An isoleucine on one of the target's helices is the hub of this site, with a strand of mixed hydrophobic and charged residues close by. The target is the UPF0102 protein EEL33_02440 from Bacteroidales, possibly just one domain of it, and the binder is a 73-residue minibinder. All structures and binding effects here are predicted by computation, not measured.

Target sequence: MIKYFAMSRDTKERDRAFGIFAEDKAVEYYISQGYAIRERNWRFHHIEIDIIAQTGNVVVFVEVKGRSGRDMAAVDAVTVSKMKNMTRGADAYLKRLNGDYEYRYDIFALTGDFDDYEVEVFEDAFVSPLLR

Starting binder: SRREKIRKIIEAFAKHGILSPEVTAALEKMLEKATSPAEFQLVVRSLREYFKQNGGKGISPEEADKLFAEVEQ

Here is the predicted structure of the unmutated complex.
């Protein structure tokens, strides 16, 4: 909490700080639910996946959405382009593991303010558009 | 022995306020259930990723790297 106050002096810096805060809360959430954190801000070419988590043989690719303010809808649409990029990145990541893993895509949404926020977690929020 | 070394890292991070009580308990539970080198390594990776964000509270990045090196082999 305190480490974020000094970072939120203007609108741009506050939005950036709130995004970092949302990612921190997502990591805490997944660990608290029994997931190991494999990666944060994993990059493959121009693709970035915010969090890669795992429990047992299930690997979870997480998109983190942090929205400051109270007018935001709980669900924010993930574009087809974003889904395609996440799917390509996830495929590359899983191939490095050389195993038979189950996997899913989650959205971790945090809205509100640093000291008064709500979390919504959308498990299995979309399927690979490459299968369509 | 690997389990004991990882447990000491968890305890050190908790003592310095790097891990919250809830995260500490979750990691200890994961560690207790771990039986394979891969499972131990997942706990260590989780600690590394968490430290990147919350480190610097009495344990420097250099000190943390030494602790991690002892268990990552």

That isoleucine is I31. The binder's second helix meets it through V23, A26, L27 and M30, while the third runs along target residues A36 to R40. Each mutant is built from and compared with the template, the best design so far.

Q: What does M30L/L42F do to the starting binder?

A: The modelled interface deteriorates sharply, and no reliable pose emerges. Binder M30 lay against target I31, G34, Y35 and A36, and binder L42 against target A36 and R38. Both replacements are hydrophobic, so shape may be the trouble, though neither can be blamed alone.

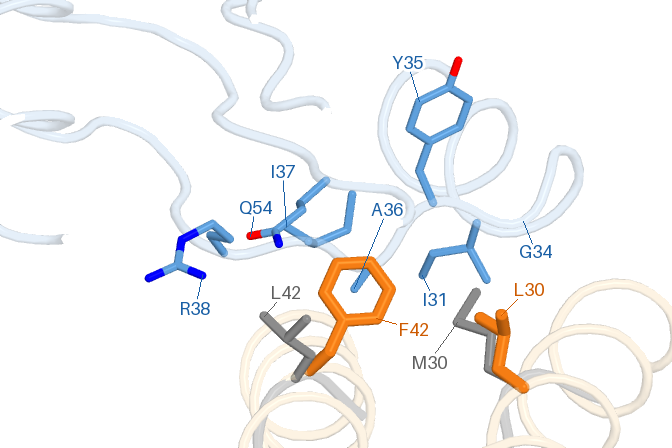
M30L/L42F overlaid on the template's pose near target I31, A36 and R38, with old side chains gray, new ones orange and target residues blue. The close-ups each come from a single predicted structure, whose polar contacts are dashed; the discussion ignores those that don't recur across predictions.

Q: How does L27F/M30V/S46L fare?

A: It is a far poorer predicted binder, with no convincing placement. Binder L27 and M30 both touched target I31, and binder S46 hydrogen-bonded to the backbone of target I37. Leucine has no hydroxyl to offer, and valine lacks methionine's reach; either could matter.

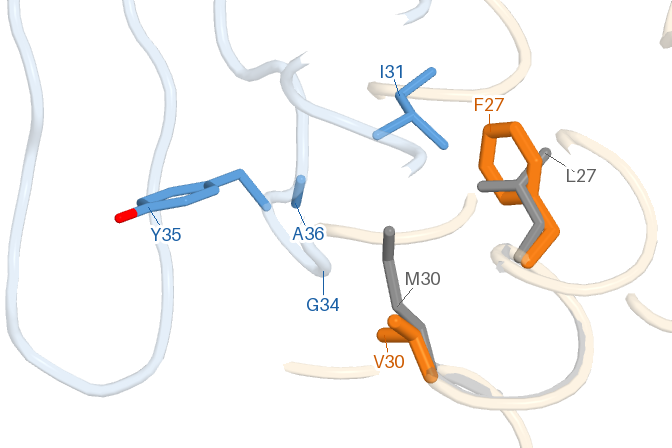
L27F and M30V on the template's pose, beside target I31, G34, Y35 and A36.

Q: And V23I/L27G/M30K?

A: This is predicted to impair binding severely, leaving the pose uncertain. All three original side chains touched target I31. Glycine removes one and lysine brings a charge alongside, plausibly spoiling the hydrophobic cover.

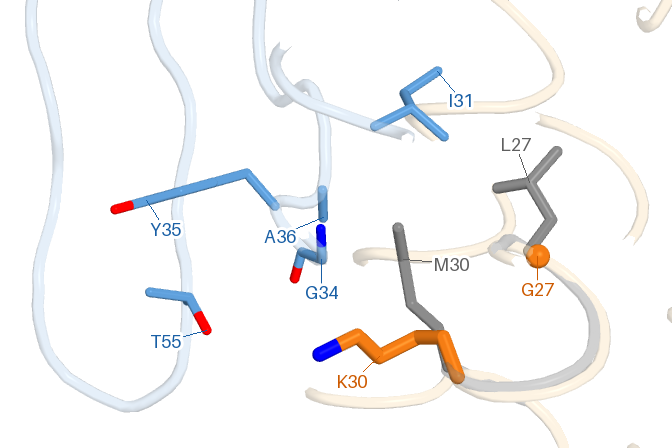
L27G and M30K superimposed on the template's pose near target I31 and Y35.

Q: What follows from A26G/M30Q/E32D?

A: Predicted binding diminishes. Binder A26 rested against target I31 and S32, whereas glycine only grazes I31. Binder Q30 hydrogen-bonds to the backbone of target I31 and Y35, and position 32 makes no lasting contact before or after. Binder Q53 also loses its hydrogen bond to target R40. Glycine and aspartate both tend to weaken helices, which may outweigh the new bonds.

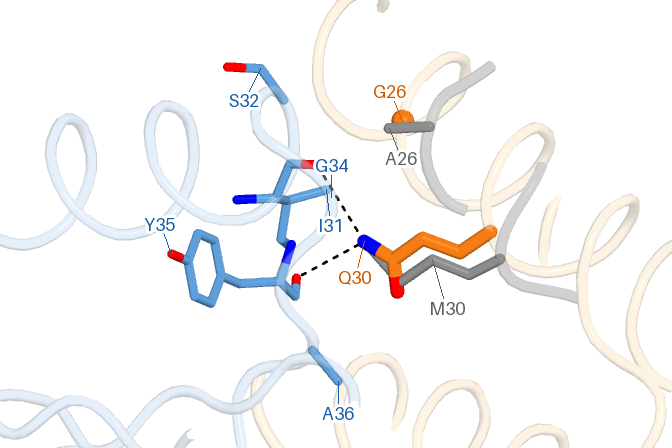
A26G and M30Q with target I31, S32, G34, Y35 and A36.

Q: What about the aromatic pair V23F/S46W?

A: The mutant is a much poorer predicted binder and cannot be placed reliably. Binder V23 sat against target E28 and I31, and binder S46 bonded to the target's I37 backbone. Large rings in place of these small side chains probably crowd the interface.

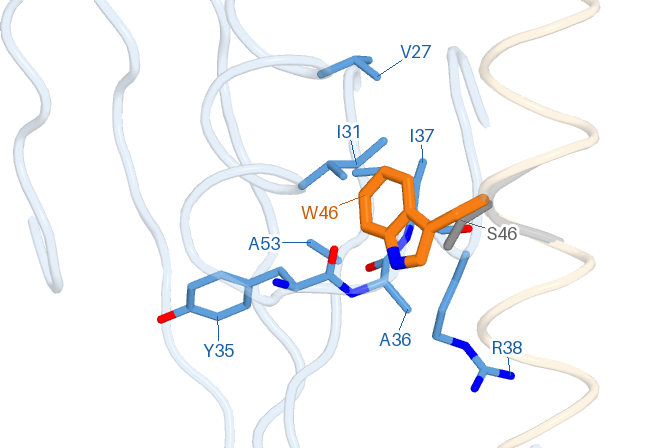
S46W on the template's pose, among target V27, I31, A36 and I37.

Q: Where does L42H/E49K lead?

A: The modelled interface deteriorates badly, with no trustworthy pose. Binder E49 touched target I37 and sat near the like charge of target E39, so lysine might seem attractive. But histidine also puts a polar ring where leucine met target A36 and R38, and the effects cannot be separated.

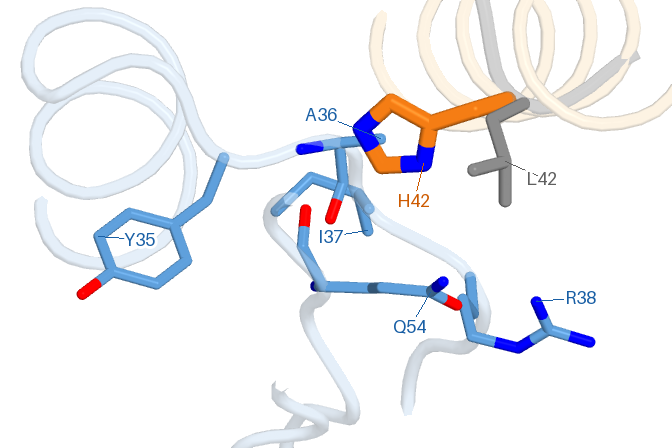
L42H overlaid on the template's pose near target A36, R38 and Q54.

Q: How does A26V/S46A/E49Q compare?

A: It is predicted to diminish binding greatly, and its position is unresolved. Glutamine removes the charge beside target E39, but alanine removes the hydroxyl that faced the target's I37 backbone, and valine adds bulk against target I31 and S32. Either of the last two might be costly.

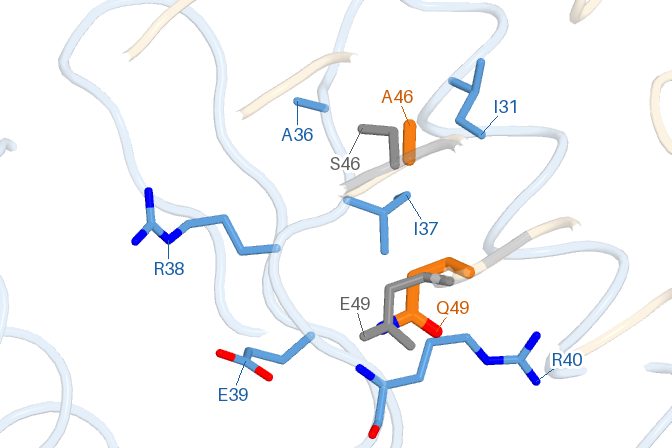
S46A and E49Q on the template's pose, along target I37, R38, E39 and R40.

Q: What happens with E22K/L42I/E49D?

A: We get a far poorer predicted binder with no dependable pose. Lysine reverses the charge next to target S32, aspartate keeps a negative charge near target E39, and isoleucine reshapes the side chain facing target A36 and R38. The old contacts do not single out a cause.

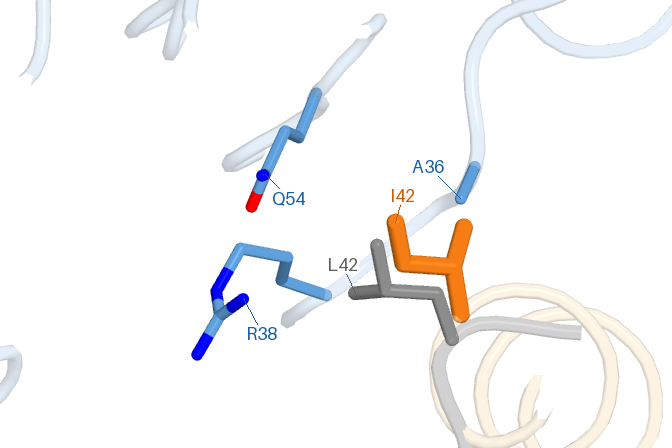
L42I superimposed on the template's pose beside target A36, R38 and Q54.

Q: What does A38Q/E49T bring?

A: The modelled interface improves, and this mutant becomes the template. Binder A38 had no lasting contact, but glutamine reaches target Y101 with a hydrogen bond. Binder T49 nestles against target V27, I37 and R40, without glutamate's repulsion from target E39. Binder Y50 also gains a hydrogen bond to target E28. Longer reach and charge relief may both contribute.

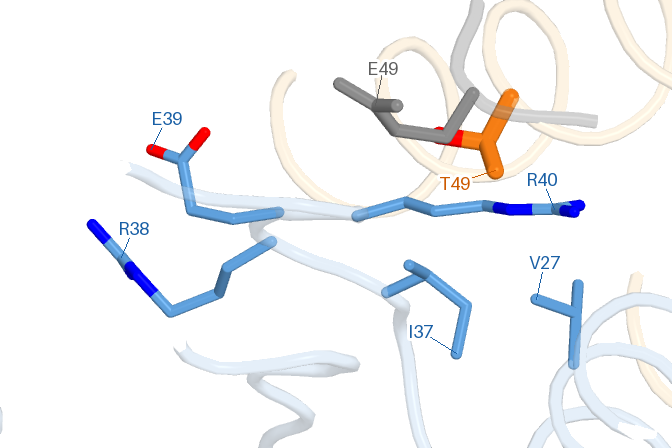
E49T with target V27, I37, R38, E39 and R40.

Q: What is the effect of V23L/T49M/Q53E?

A: Predicted binding is essentially unchanged, so the template stays. Leucine sits more fully against target E28 and I31 than valine now does. Methionine keeps contact with target I37 and R40, trading V27 for E39. Binder E53 loses glutamine's hydrogen bonds to target R40 and the D24 backbone, and puts a like charge near D24. Gains and losses may cancel.

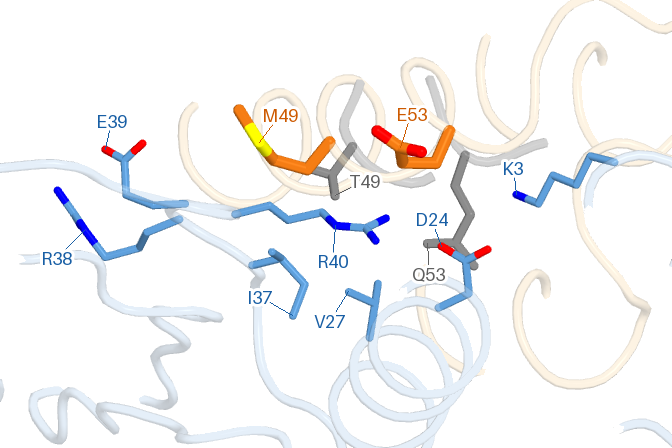
T49M and Q53E with target K3, D24, I37, E39 and R40.

Q: And the acidic pair E22D/L42E?

A: It is predicted to impair binding heavily, and no clear pose forms. Aspartate shortens the side chain touching target S32, while glutamate replaces the leucine lying against target A36, R38 and Q54. Despite the nearby arginine, that spot may need hydrophobic contact more than a charge.

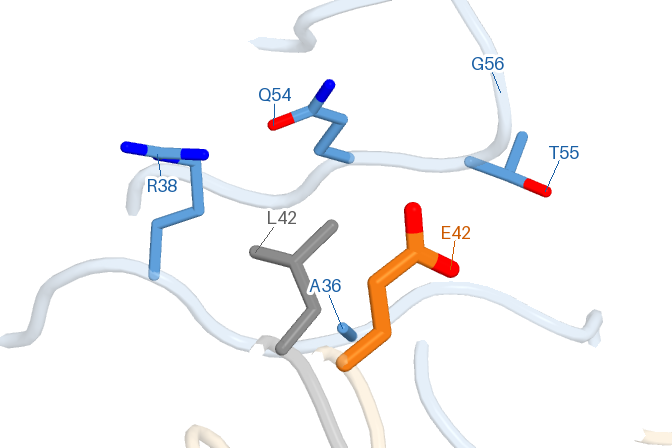
L42E near target A36, R38 and Q54.

Q: What do we get from L27I/Q38M/R45E?

A: The modelled interface deteriorates greatly. Binder R45 had a salt bridge with target E39 and a hydrogen bond to the target's R38 backbone; glutamate loses both and only brushes target I37. Methionine gives up the bond to target Y101, binder I27 scarcely reaches target I31, and binder Y50 loses its bond to target E28. Repulsion from target E39 could add to this general loosening.

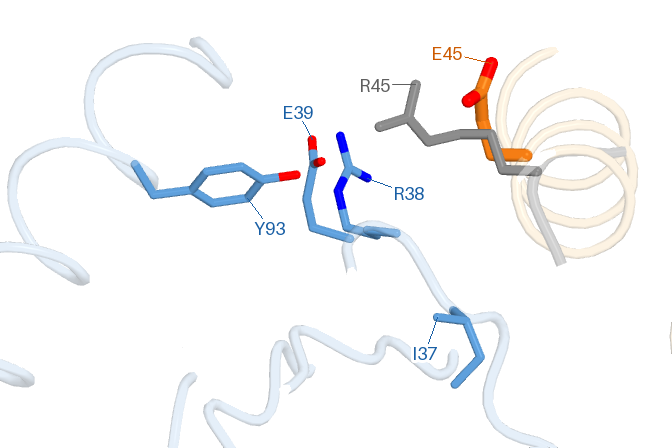
R45E with target I37, R38, E39 and Y93.

Q: How does L42W/S46V/Q53K turn out?

A: It is a much poorer predicted binder, lacking a credible pose. Tryptophan is far larger than the leucine beside target A36, valine cannot make serine's bond to the target's I37 backbone, and lysine puts a positive charge where glutamine bonded to target R40. Any of these could hurt.

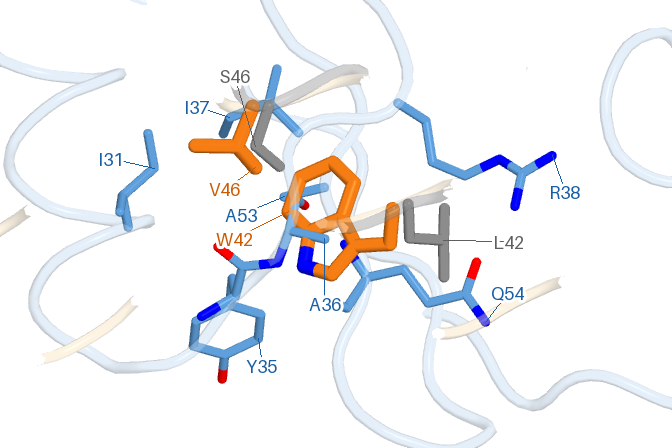
L42W and S46V on the template's pose near target I31, A36, I37 and Q54.

Q: What about V23A/L42F/R45G?

A: Predicted binding diminishes steeply, and the placement is unreliable. Binder V23 only skimmed target E28 and I31, so the other substitutions seem likelier causes. Phenylalanine again displaces leucine beside target A36, while glycine removes arginine's bonds to target R38 and E39 and may weaken the helix.

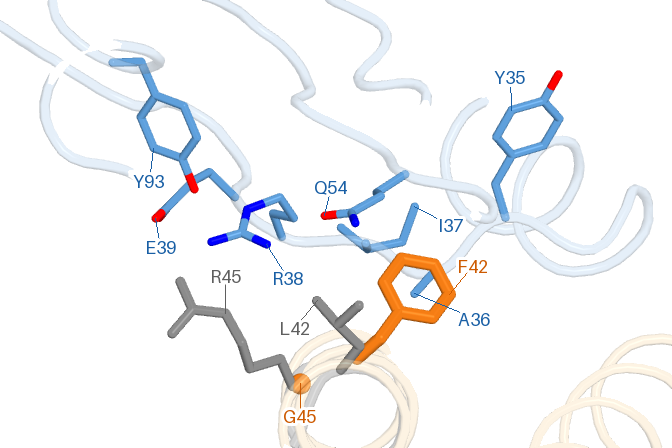
L42F and R45G overlaid on the template's pose along target A36, R38 and E39.

Q: What comes of E22L/M30W/L42W?

A: This is predicted to impair binding drastically, with no settled pose. Leucine replaces the glutamate beside target S32, and tryptophans replace two side chains that both touched target A36. There may be too little room for such rings.

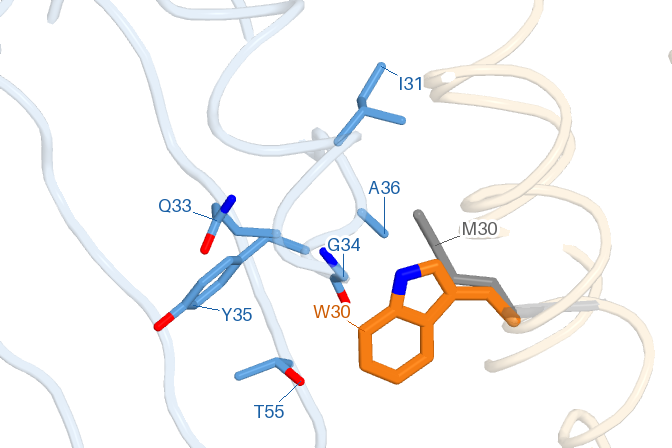
M30W on the template's pose beside target I31, G34, Y35 and A36.

Q: How does M30Q/R45I/S46T do?

A: It is predicted to boost binding and becomes the template. Binder Q30 exchanges much of methionine's packing for hydrogen bonds to the backbone of target I31 and Y35. Binder T46 keeps the bond to the target's I37 backbone and adds contact with target I31 and I37. Binder I45 gives up arginine's polar bonds and leans against target R38. Binder T49 now bonds to the backbone of target I37 and R38, and binder Q38 switches from target Y101 to the G56 backbone.

M30Q made the same bonds in a poorer mutant earlier, so its company evidently matters, and no single substitution can take the credit.

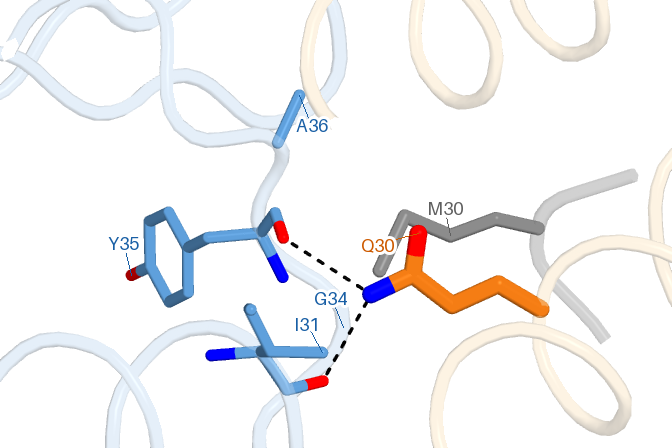
M30Q with target I31, G34, Y35 and A36.

The best design therefore carries M30Q/A38Q/R45I/S46T/E49T. It is a far better predicted binder than the start, and its interface is modelled with confidence.

Final binder: SRREKIRKIIEAFAKHGILSPEVTAALEKQLEKATSPQEFQLVVITLRTYFKQNGGKGISPEEADKLFAEVEQ

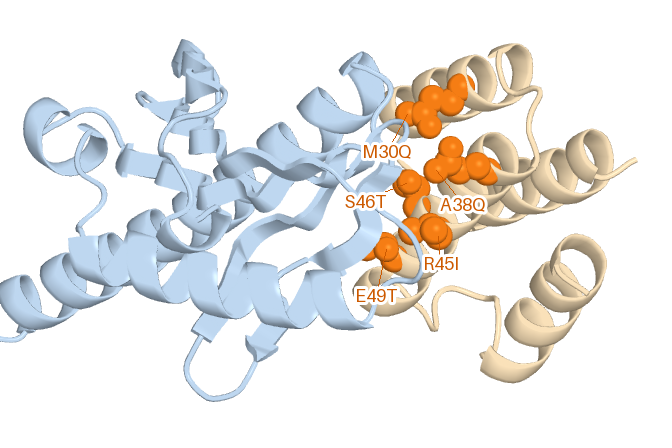
The whole final complex, with the target pale blue, the binder pale orange and side chains that differ from the start as orange spheres.

So what does this target want? The predictions favor compact hydrophobic cover around its I31 and V27, supplied by binder A26, L27, T46 and Y50. They also favor neutral polar side chains that bond to its exposed backbone: glutamine at binder positions 30 and 38, and threonine at 46 and 49. Position 46 appears to need a small side chain with a hydroxyl, whereas 49 can also hold methionine.

Leucine is the safest choice at binder position 42, against target A36 and Q54. Every mutant replacing it loses a reliable pose, although each carries other substitutions too. Binder position 45 need not form a salt bridge: isoleucine serves in the final model, where binder K52 pairs with target E39 and binder Q53 rests against target R40.

As far as these combined substitutions show, the predictions argue against large rings at binder positions 30, 42 and 46, glycine in the contacting helices, and acidic side chains facing target E39.